Substitutions in a nanobody designed against trans-aconitate 2-methyltransferase

The target was trans-aconitate 2-methyltransferase from Alphaproteobacteria, possibly a single domain of it: MKKGGTFAFQVPHNMDAPSHALMRATANEGPWAAKLKNVREIAVLDPAGYYEILAPHAQSVDIWETEYLHVLRGDDAVYHWVSGTGLRPFVQALDAAEREHFIVAYKAKLNTAYPMRTDGATLFPFKRMFVVVRV

The starting nanobody, numbered sequentially along its chain, was: DVQLQASGGGSVQAGGSLRLSCVASQNIDSFIEIGWYRQVPGSQRERVALIIFPFTYIAGSVEGRFTISRDNAKNSIYLQMNNLKPEDSAVYYCRAQDYFGYWGQGTQVTVSS

Predicted starting complex, target first:
């Protein structure tokens, strides 16, 4: 990048959220554990890690995080949220019967961690990291 | 799915040079970071060099000796390793990251006295 430019990116920083911790717990606790040990991991660095890499090249590095509270509707709402993203590597590694059992076990853990409220909402906190570098 | 193919390892004497290549199955501009890690048996993989485009990182232990570069047209990154030392002997892995991390198969580098 040429001097005087601005570079920016954003990425979910949700590895420790129950939605993602419970994926790993489910993967480790079932008969599929050997198949899932090599599933690709979410691998975003912590903010300090990005600062260390970027700061030597920059006039400024601005890093912050925003935690959104999503108000989700419907049964198994968090499952449906993650099924298109973070869950995909786990289910793609399993055959149909294993996948069905995995999903049942995972949904049970999610329903405990993110219970549906009496008003029908499931509250889902979701954190993203933002990085802006000026050179 | 993302595939990374590393190559260019081999045996050299101390003081020698090697150039590692890693070819990605997709445009490398799509990754937040891409680079090289290395591992000796019994140890964890350690970061050697990364590109968080347009920035680069080089580990302190190899600073001044190793250089990372990219060729977008070939979906490739390179690690130029100069003045190699026996302690640089390891399996070198290409790794890319968007939201997920992807690893290539390793390529062995062996540096003899």
């Amino acid at each position: 990048m040429k001097k005087g430019g601005t570079f920016a990116f954003q990425v979910p920083h949700n590895m420790d959220a129950p939605s993602h911790a419970l994926m790993r717990a489910t993967a480790n606790e079932g008969p599929w554990a050997a198949k899932l040990k090599n599933v690709r991991e979410i691998a975003v660095l912590d903010p300090a890690g990005y600062y260390e890499i970027l700061a030597p090249h920059a006039q400024s590095v601005d890093i912050w995080e925003t935690e959104y509270l999503h108000v989700l509707r419907g049964d198994d709402a968090v499952y449906h949220w993650v099924s298109g993203t973070g869950l995909r590597p786990f289910v793609q590694a399993l055959d149909a019967a294993e996948r069905e059992h995995f999903i049942v076990a995972y949904k049970a853990k999610l329903n405990t961690a993110y219970p549906m409220r009496t008003d029908g909402a499931t509250l889902f906190p979701f954190k993203r990291m933002f990085v802006v570098v000026r050179v | 799915d993302v595939q990374l193919q590393a190559s260019g390892g081999g045996s050299v004497q101390a003081g020698g040079s090697l150039r590692l290549s890693c070819v990605a199955s997709q445009n490398i501009d799509s990754f937040i970071e891409i680079g090289w890690y290395r591992q000796v048996p019994g140890s964890q993989r350690e970061r050697v060099a990364l590109i968080i485009f347009p920035f680069t990182y080089i580990a302190g232990s190899v600073e001044g000796r190793f250089t990372i570069s990219r060729d977008n047209a070939k979906n490739s990154i390179y690690l130029q390793m100069n003045n190699l030392k026996p302690e640089d002997s390891a399996v070198y892995y290409c790794r890319a990251q968007d939201y997920f991390g992807y690893w290539g198969q390793g390529t062995q580098v062996t540096v003899s006295s």

All structures and effects on binding described here were inferred by computation, not observed in experiments.

The first variant made the substitution F100N in the nanobody's CDR3 loop. The starting design could not be placed reliably on the target, so Phe100 had no identifiable partners. The variant was predicted to bind more tightly and became the baseline. Asn100 rested against the target's Thr85, suggesting that a small polar side chain suited this loop better than an aromatic ring.

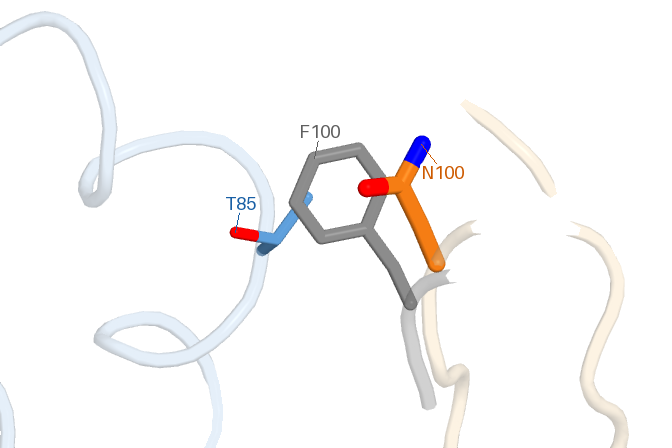
F100N beside target Thr85, with the old binder laid onto the new pose, the old side chain in gray, the new one in orange and target residues in blue. The close-ups each come from a single predicted structure, whose polar contacts are dashed; the description keeps to bonds found in a majority of the models.

I52Q changed CDR2, where Ile52 lay against the target's Phe9 and Tyr50. The modelled interaction got much weaker, and the baseline was kept. The variant had no dependable placement on the target. Glutamine's polar amide was probably a poor match for an aromatic surface that isoleucine could cover with hydrocarbon.

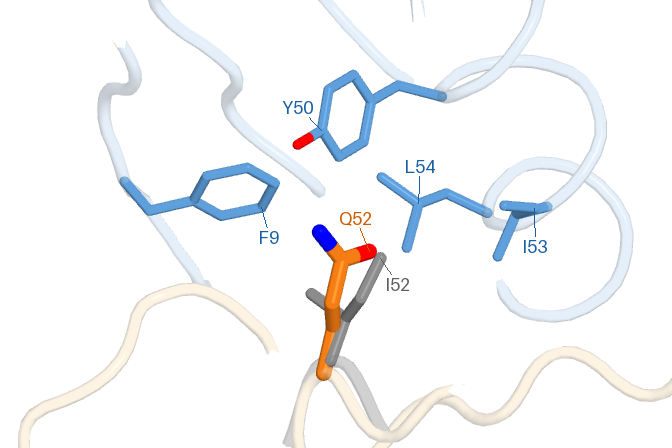
I52Q with target Phe9, Tyr50, Ile53 and Leu54, the variant laid onto the earlier design's pose.

I52G removed the same side chain, and with it the group touching Phe9 and Tyr50. This variant was predicted to bind far more weakly and was discarded. Again no reliable pose emerged. Glycine adds no polar side chain, so the two results together suggested that the site needed nonpolar bulk.

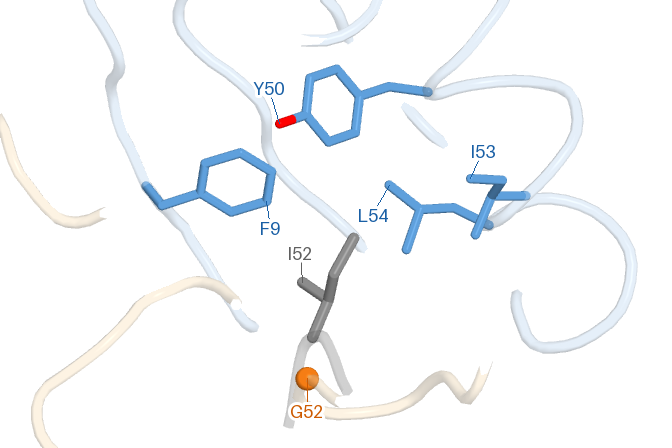
I52G with target Phe9, Tyr50, Ile53 and Leu54.

In CDR1, E33Q replaced a glutamate that hydrogen-bonded to the target's Tyr50. The modelled interaction became much stronger, making this the new baseline. Gln33 kept that bond, but the nanobody shifted. Its Asp1 now met target Gln92, Ile32 met Val11, and Arg45 hydrogen-bonded to Asn38, while CDR3 gave up contacts with Gln10, Val11 and Arg128. A neutral amide may have been cheaper to bury than a carboxylate, though the gain could also have come from the new pose.

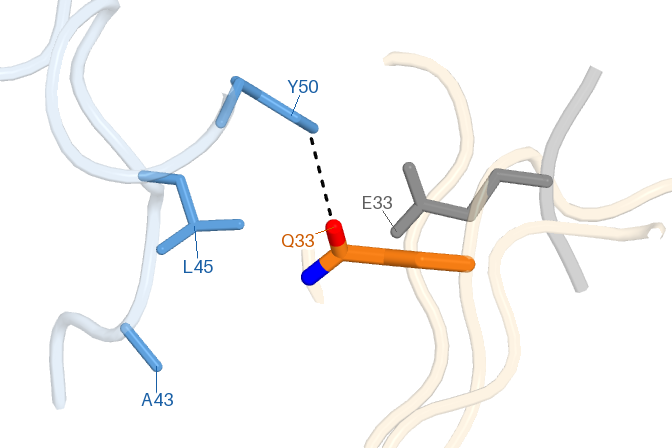
E33Q with target Ala43, Leu45 and Tyr50.

Y57H altered a CDR2 tyrosine that leaned on the target's Ile53. Predicted binding was much weaker, so Tyr57 stayed. Histidine still reached Ile53, but the pose moved, forming contacts with target Ile42 and Thr85 and losing those from nanobody Asp1 to Gln92, Tyr37 to Ala43 and Arg45 to Asn38. The smaller, more polar ring may have supported the earlier orientation less well.

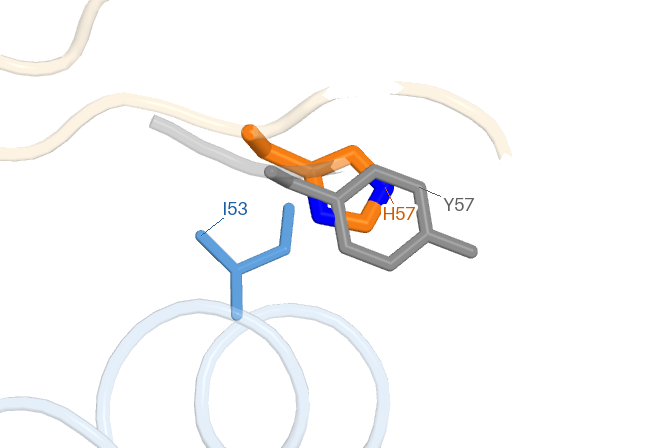
Y57H with target Ile53.

The next variant combined S30D, F53G and Y99D. Neither Ser30 in CDR1 nor Phe53 in CDR2 had a consistent target contact, while Tyr99 in CDR3 lay against the target's Pro12. The combination was predicted to bind more tightly, and all three substitutions entered the baseline. Asp99 kept the Pro12 contact and added a salt bridge to target Arg128. Asp30 had no regular partner, Gly53 only grazed target Phe7, and Asn100 traded a hydrogen bond to the Thr85 backbone for packing against that residue. The salt bridge was a plausible contributor, but the three effects could not be separated.

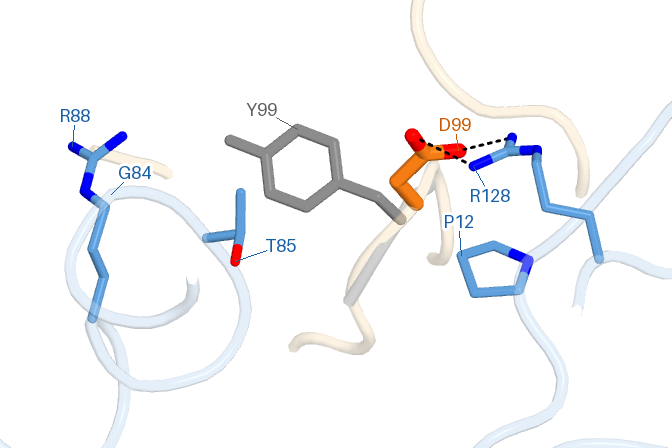
Y99D with target Pro12, Gly84, Thr85, Arg88 and Arg128.

Y57R returned to the tyrosine resting on the target's Ile53. The modelled interaction weakened sharply, and the substitution was dropped. Arginine also touched Ile53, yet the nanobody moved toward target Arg40 and Ile42 and lost the same links to Gln92, Ala43 and Asn38 as with histidine. Simply reaching Ile53 appeared insufficient, and tyrosine's broad ring may have helped set the pose.

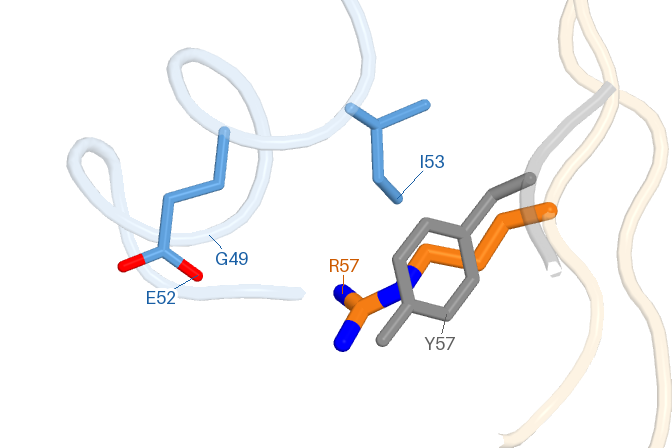
Y57R with target Gly49, Glu52 and Ile53.

N100H replaced an asparagine that, in this baseline, packed against the target's Thr85 and hydrogen-bonded to the backbone of Gly86. The variant was predicted to bind more weakly and was set aside. His100 retained the packing but not the hydrogen bond, and nanobody Arg45 gained packing against Asn38. Although histidine can form hydrogen bonds, its ring probably could not match the geometry of the amide.

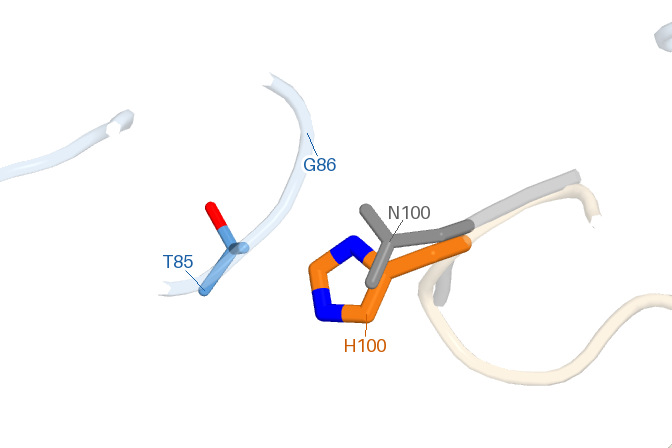
N100H with target Thr85 and Gly86.

D99F put an aromatic ring in place of the aspartate that touched the target's Pro12 and paired with Arg128. The result was a much weaker modelled interaction, so Asp99 remained. Phenylalanine only brushed those residues, and nanobody Asp1 lost its hydrogen bond to Gln92. This single substitution supported the value of a negative charge facing Arg128, though it did not show how much Y99D had contributed earlier.

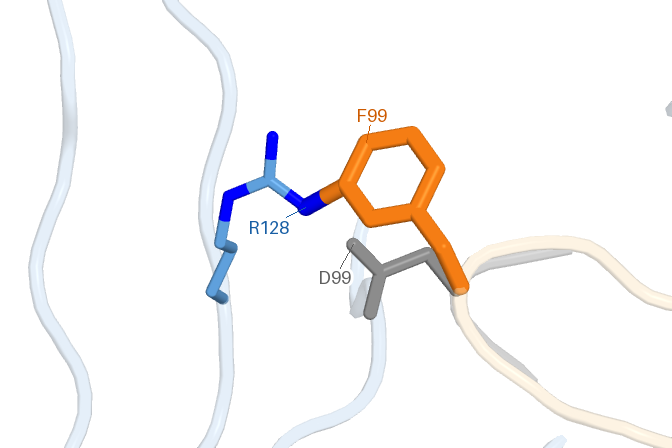
D99F with target Arg128, the old binder laid onto the new pose.

I32L rearranged the branching of a CDR1 side chain that sat against the target's Phe9 and Val11. Predicted binding was essentially unchanged, and the baseline kept isoleucine. Leu32 touched Phe7 and Phe9 instead, while the contacts from nanobody Asp1 to Gln92 and Ile52 to Phe9 disappeared. This nonpolar strand surface seemed to accept either shape.

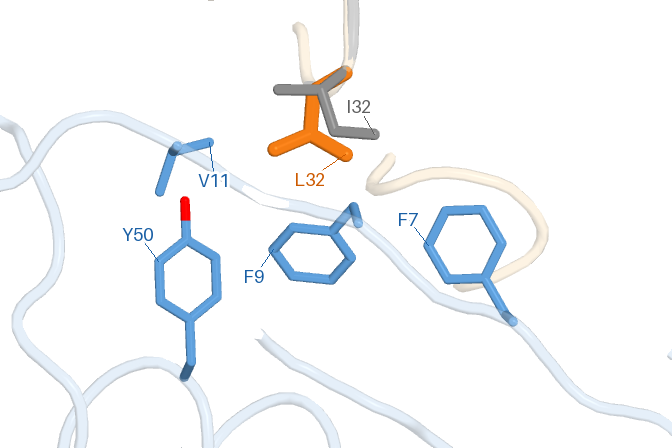
I32L with target Phe7, Phe9, Val11 and Tyr50.

Another variant joined I32L, P54I and N100F. Ile32 had contacted the target's Phe9 and Val11, Pro54 in CDR2 had contacted Met1 and Phe7, and Asn100 had engaged Thr85 and Gly86. Together the substitutions were predicted to weaken binding greatly, and none was adopted. Leu32 kept both partners, Ile54 scarcely reached Phe7, and Phe100 touched Thr85 without bonding to Gly86. Nanobody Asp1 lost its bond to Gln92, and Arg45 lost its bond to Asn38 and its packing on Glu41. Since I32L alone had been neutral, positions 54 and 100 were the likelier causes.

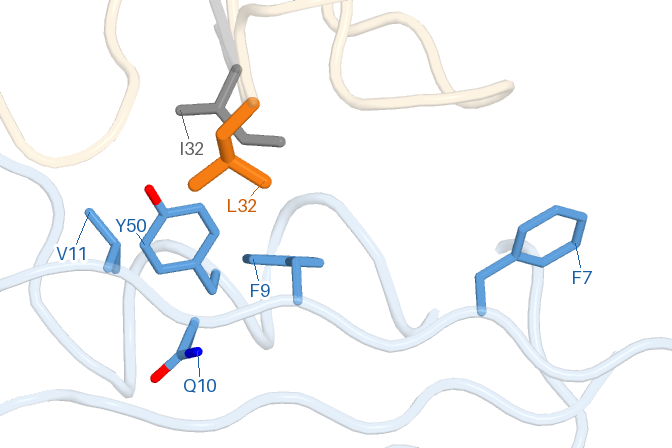
I32L with target Phe7, Phe9, Gln10, Val11 and Tyr50.

F55N changed a CDR2 phenylalanine nestled among the target's Met1, Phe7, Leu54, His57, Val133 and Val135. The modelled interaction got far weaker, leaving the baseline in place. Asn55 touched only Leu54. Nanobody Arg47 gained a hydrogen bond to the Ala43 backbone, but the bonds from Asp1 to Gln92, Thr56 to His57 and Asn100 to Gly86 were lost. A small polar amide was probably ill suited to this largely hydrophobic pocket.

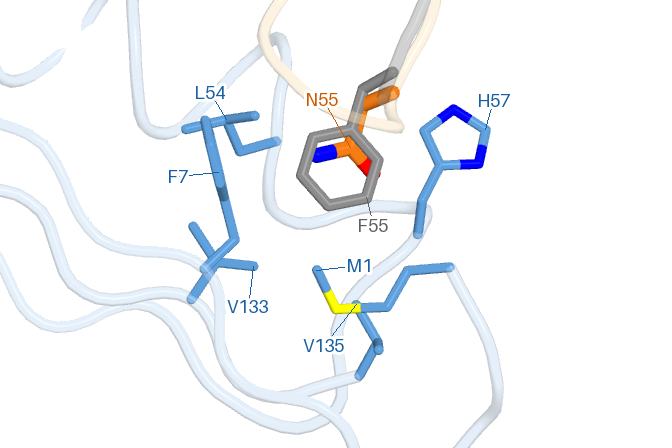
F55N with target Met1, Phe7, Leu54, His57, Val133 and Val135.

N100R introduced a long, positive side chain where asparagine had met the target's Thr85 and Gly86. This variant was predicted to bind much more weakly and was not kept. Arg100 touched Thr85 and bonded to the backbone of Gly84 instead, but it came close to the target's positive Arg88. In the framework, Tyr37 gained a bond to the Ala43 backbone, while Arg45 and Trp103 lost contacts at Asn38 and Glu41. Charge repulsion and extra length probably outweighed the new bonds.

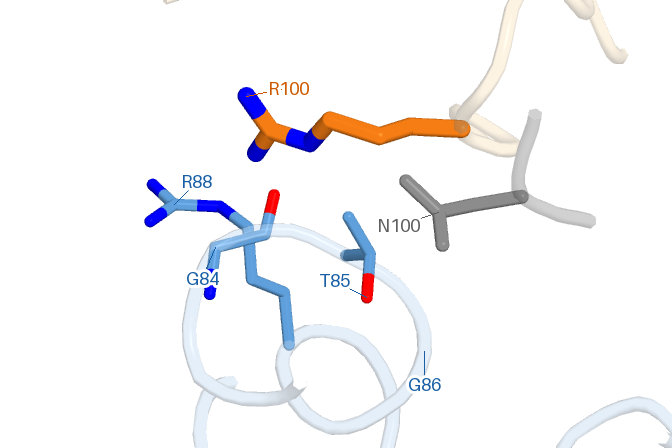
N100R with target Gly84, Thr85, Gly86 and Arg88.

P54A trimmed the proline that lay against the target's Met1 and Phe7. The modelled interaction stayed about the same, and proline was retained. Ala54 kept the Met1 contact and nanobody Ile52 picked up Phe7, although Thr56 lost its backbone bond to His57. The proline ring appeared dispensable, perhaps because a neighbor took over some of its packing.

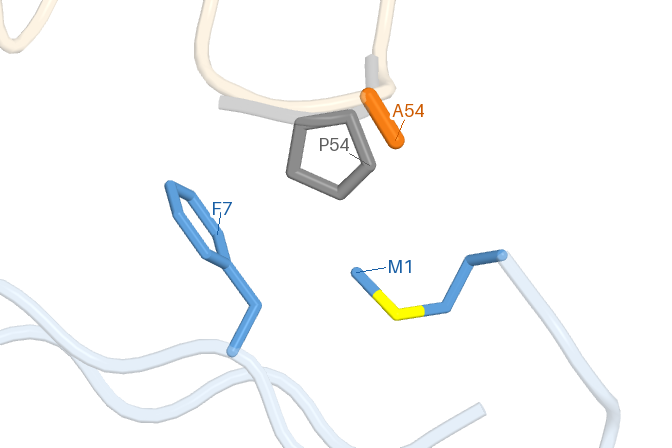
P54A with target Met1 and Phe7.

I32L, Y57H and N100F were then applied together. The original residues had touched the target's Phe9 and Val11, its Ile53, and its Thr85 and Gly86, respectively. Predicted binding fell steeply, and the baseline stood. Leu32 met Phe7 and Phe9, His57 stayed on Ile53, and Phe100 lacked the Gly86 bond. Nanobody Trp103 also lost its contacts with Asn38 and Glu41. Y57H had been unfavorable alone on an earlier baseline, but its share here could not be determined.

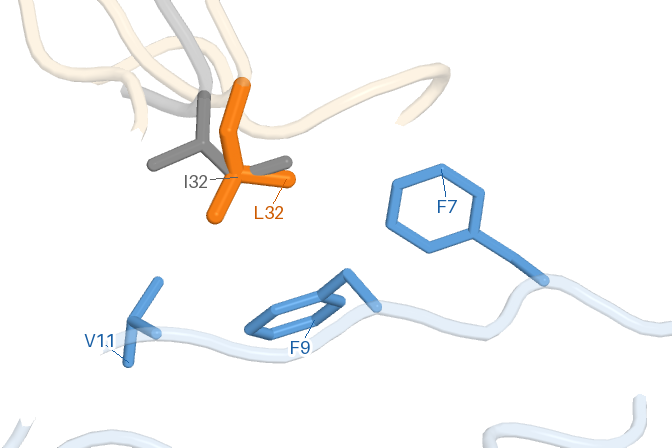
I32L with target Phe7, Phe9 and Val11.

I52L exchanged the isoleucine lying against the target's Phe9, Tyr50 and Ile53 for its isomer. The variant was predicted to bind about as tightly as the baseline, which was kept. Leu52 preserved the aromatic contacts and reached Leu54 in place of Ile53. Alongside glutamine and glycine, this suggested that hydrophobic volume mattered more here than exact branching.

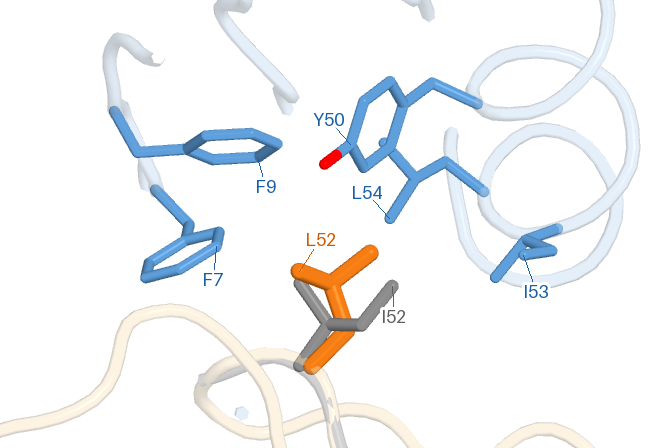
I52L with target Phe7, Phe9, Tyr50, Ile53 and Leu54.

N100F, now on its own, restored the starting residue where asparagine contacted the target's Thr85 and Gly86. The modelled interaction was much weaker, so Asn100 stayed. Phe100 touched Thr85 but had no side-chain group to bond with Gly86, and nanobody Asp1 and Arg45 lost contacts with Gln92, Asn38 and Glu41. This substitution could by itself account for the losses in both combinations containing it, which left the effect of P54I unresolved.

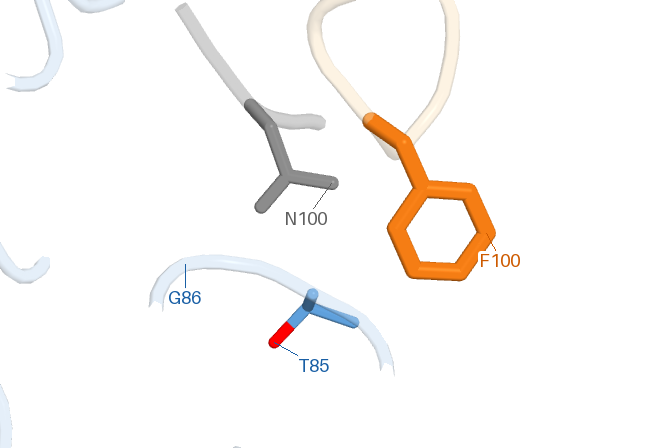
N100F with target Thr85 and Gly86.

F55I placed an aliphatic side chain where phenylalanine contacted the target's Met1, Phe7, Leu54, His57, Val133 and Val135. Predicted binding hardly changed, and Phe55 was retained. Ile55 touched only Leu54 and His57, while nanobody Ile52 gained Leu54 and Arg47 bonded to the Ala43 backbone. Given the result with asparagine, nonpolar character seemed more important than filling the whole pocket.

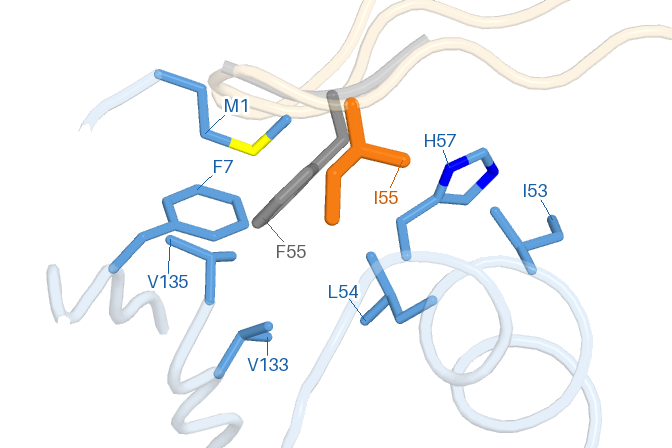
F55I with target Met1, Phe7, Ile53, Leu54, His57, Val133 and Val135.

The best design overall carried S30D, E33Q, F53G, Y99D and F100N. It had a confidently modelled interface and was predicted to bind far more tightly than the starting nanobody.

Its sequence was: DVQLQASGGGSVQAGGSLRLSCVASQNIDDFIQIGWYRQVPGSQRERVALIIGPFTYIAGSVEGRFTISRDNAKNSIYLQMNNLKPEDSAVYYCRAQDDNGYWGQGTQVTVSS

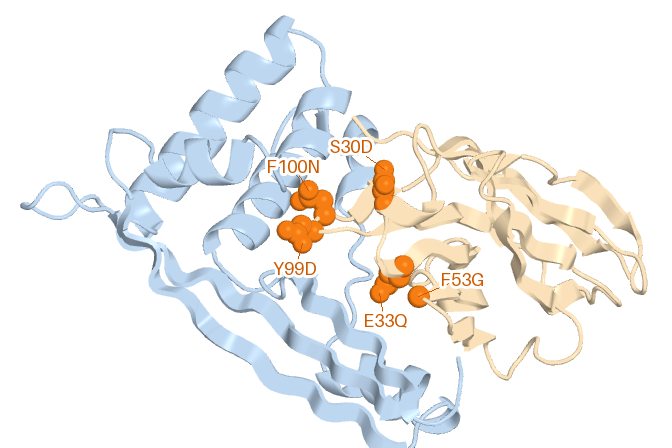
The final complex, with the target in pale blue, the binder in pale orange and side chains that differ from the start as orange spheres.

Against this target, the predictions favored hydrophobic side chains over the surface formed by Phe7, Phe9, Val11, Tyr50, Ile53 and Leu54. Nanobody positions 32 and 52 accepted isoleucine or leucine, position 55 accepted phenylalanine or isoleucine, and position 54 accepted proline or alanine. Position 57 did best with tyrosine against Ile53.

The favored polar residues were more specific: neutral glutamine at 33 bonding to target Tyr50, aspartate at 99 pairing with Arg128, and compact asparagine at 100 beside Thr85 and Gly86. Framework residues Tyr37, Arg45 and Trp103 added contacts with target Asn38, Glu41 and Ala43. These were never substituted, but they often lost contacts in variants predicted to bind more weakly.

The predictions argued against polar residues at 52 or 55, glycine at 52, histidine or arginine at 57, and phenylalanine in place of the charge at 99. At 100 they disfavored bulky rings and a positive charge near the target's Arg88.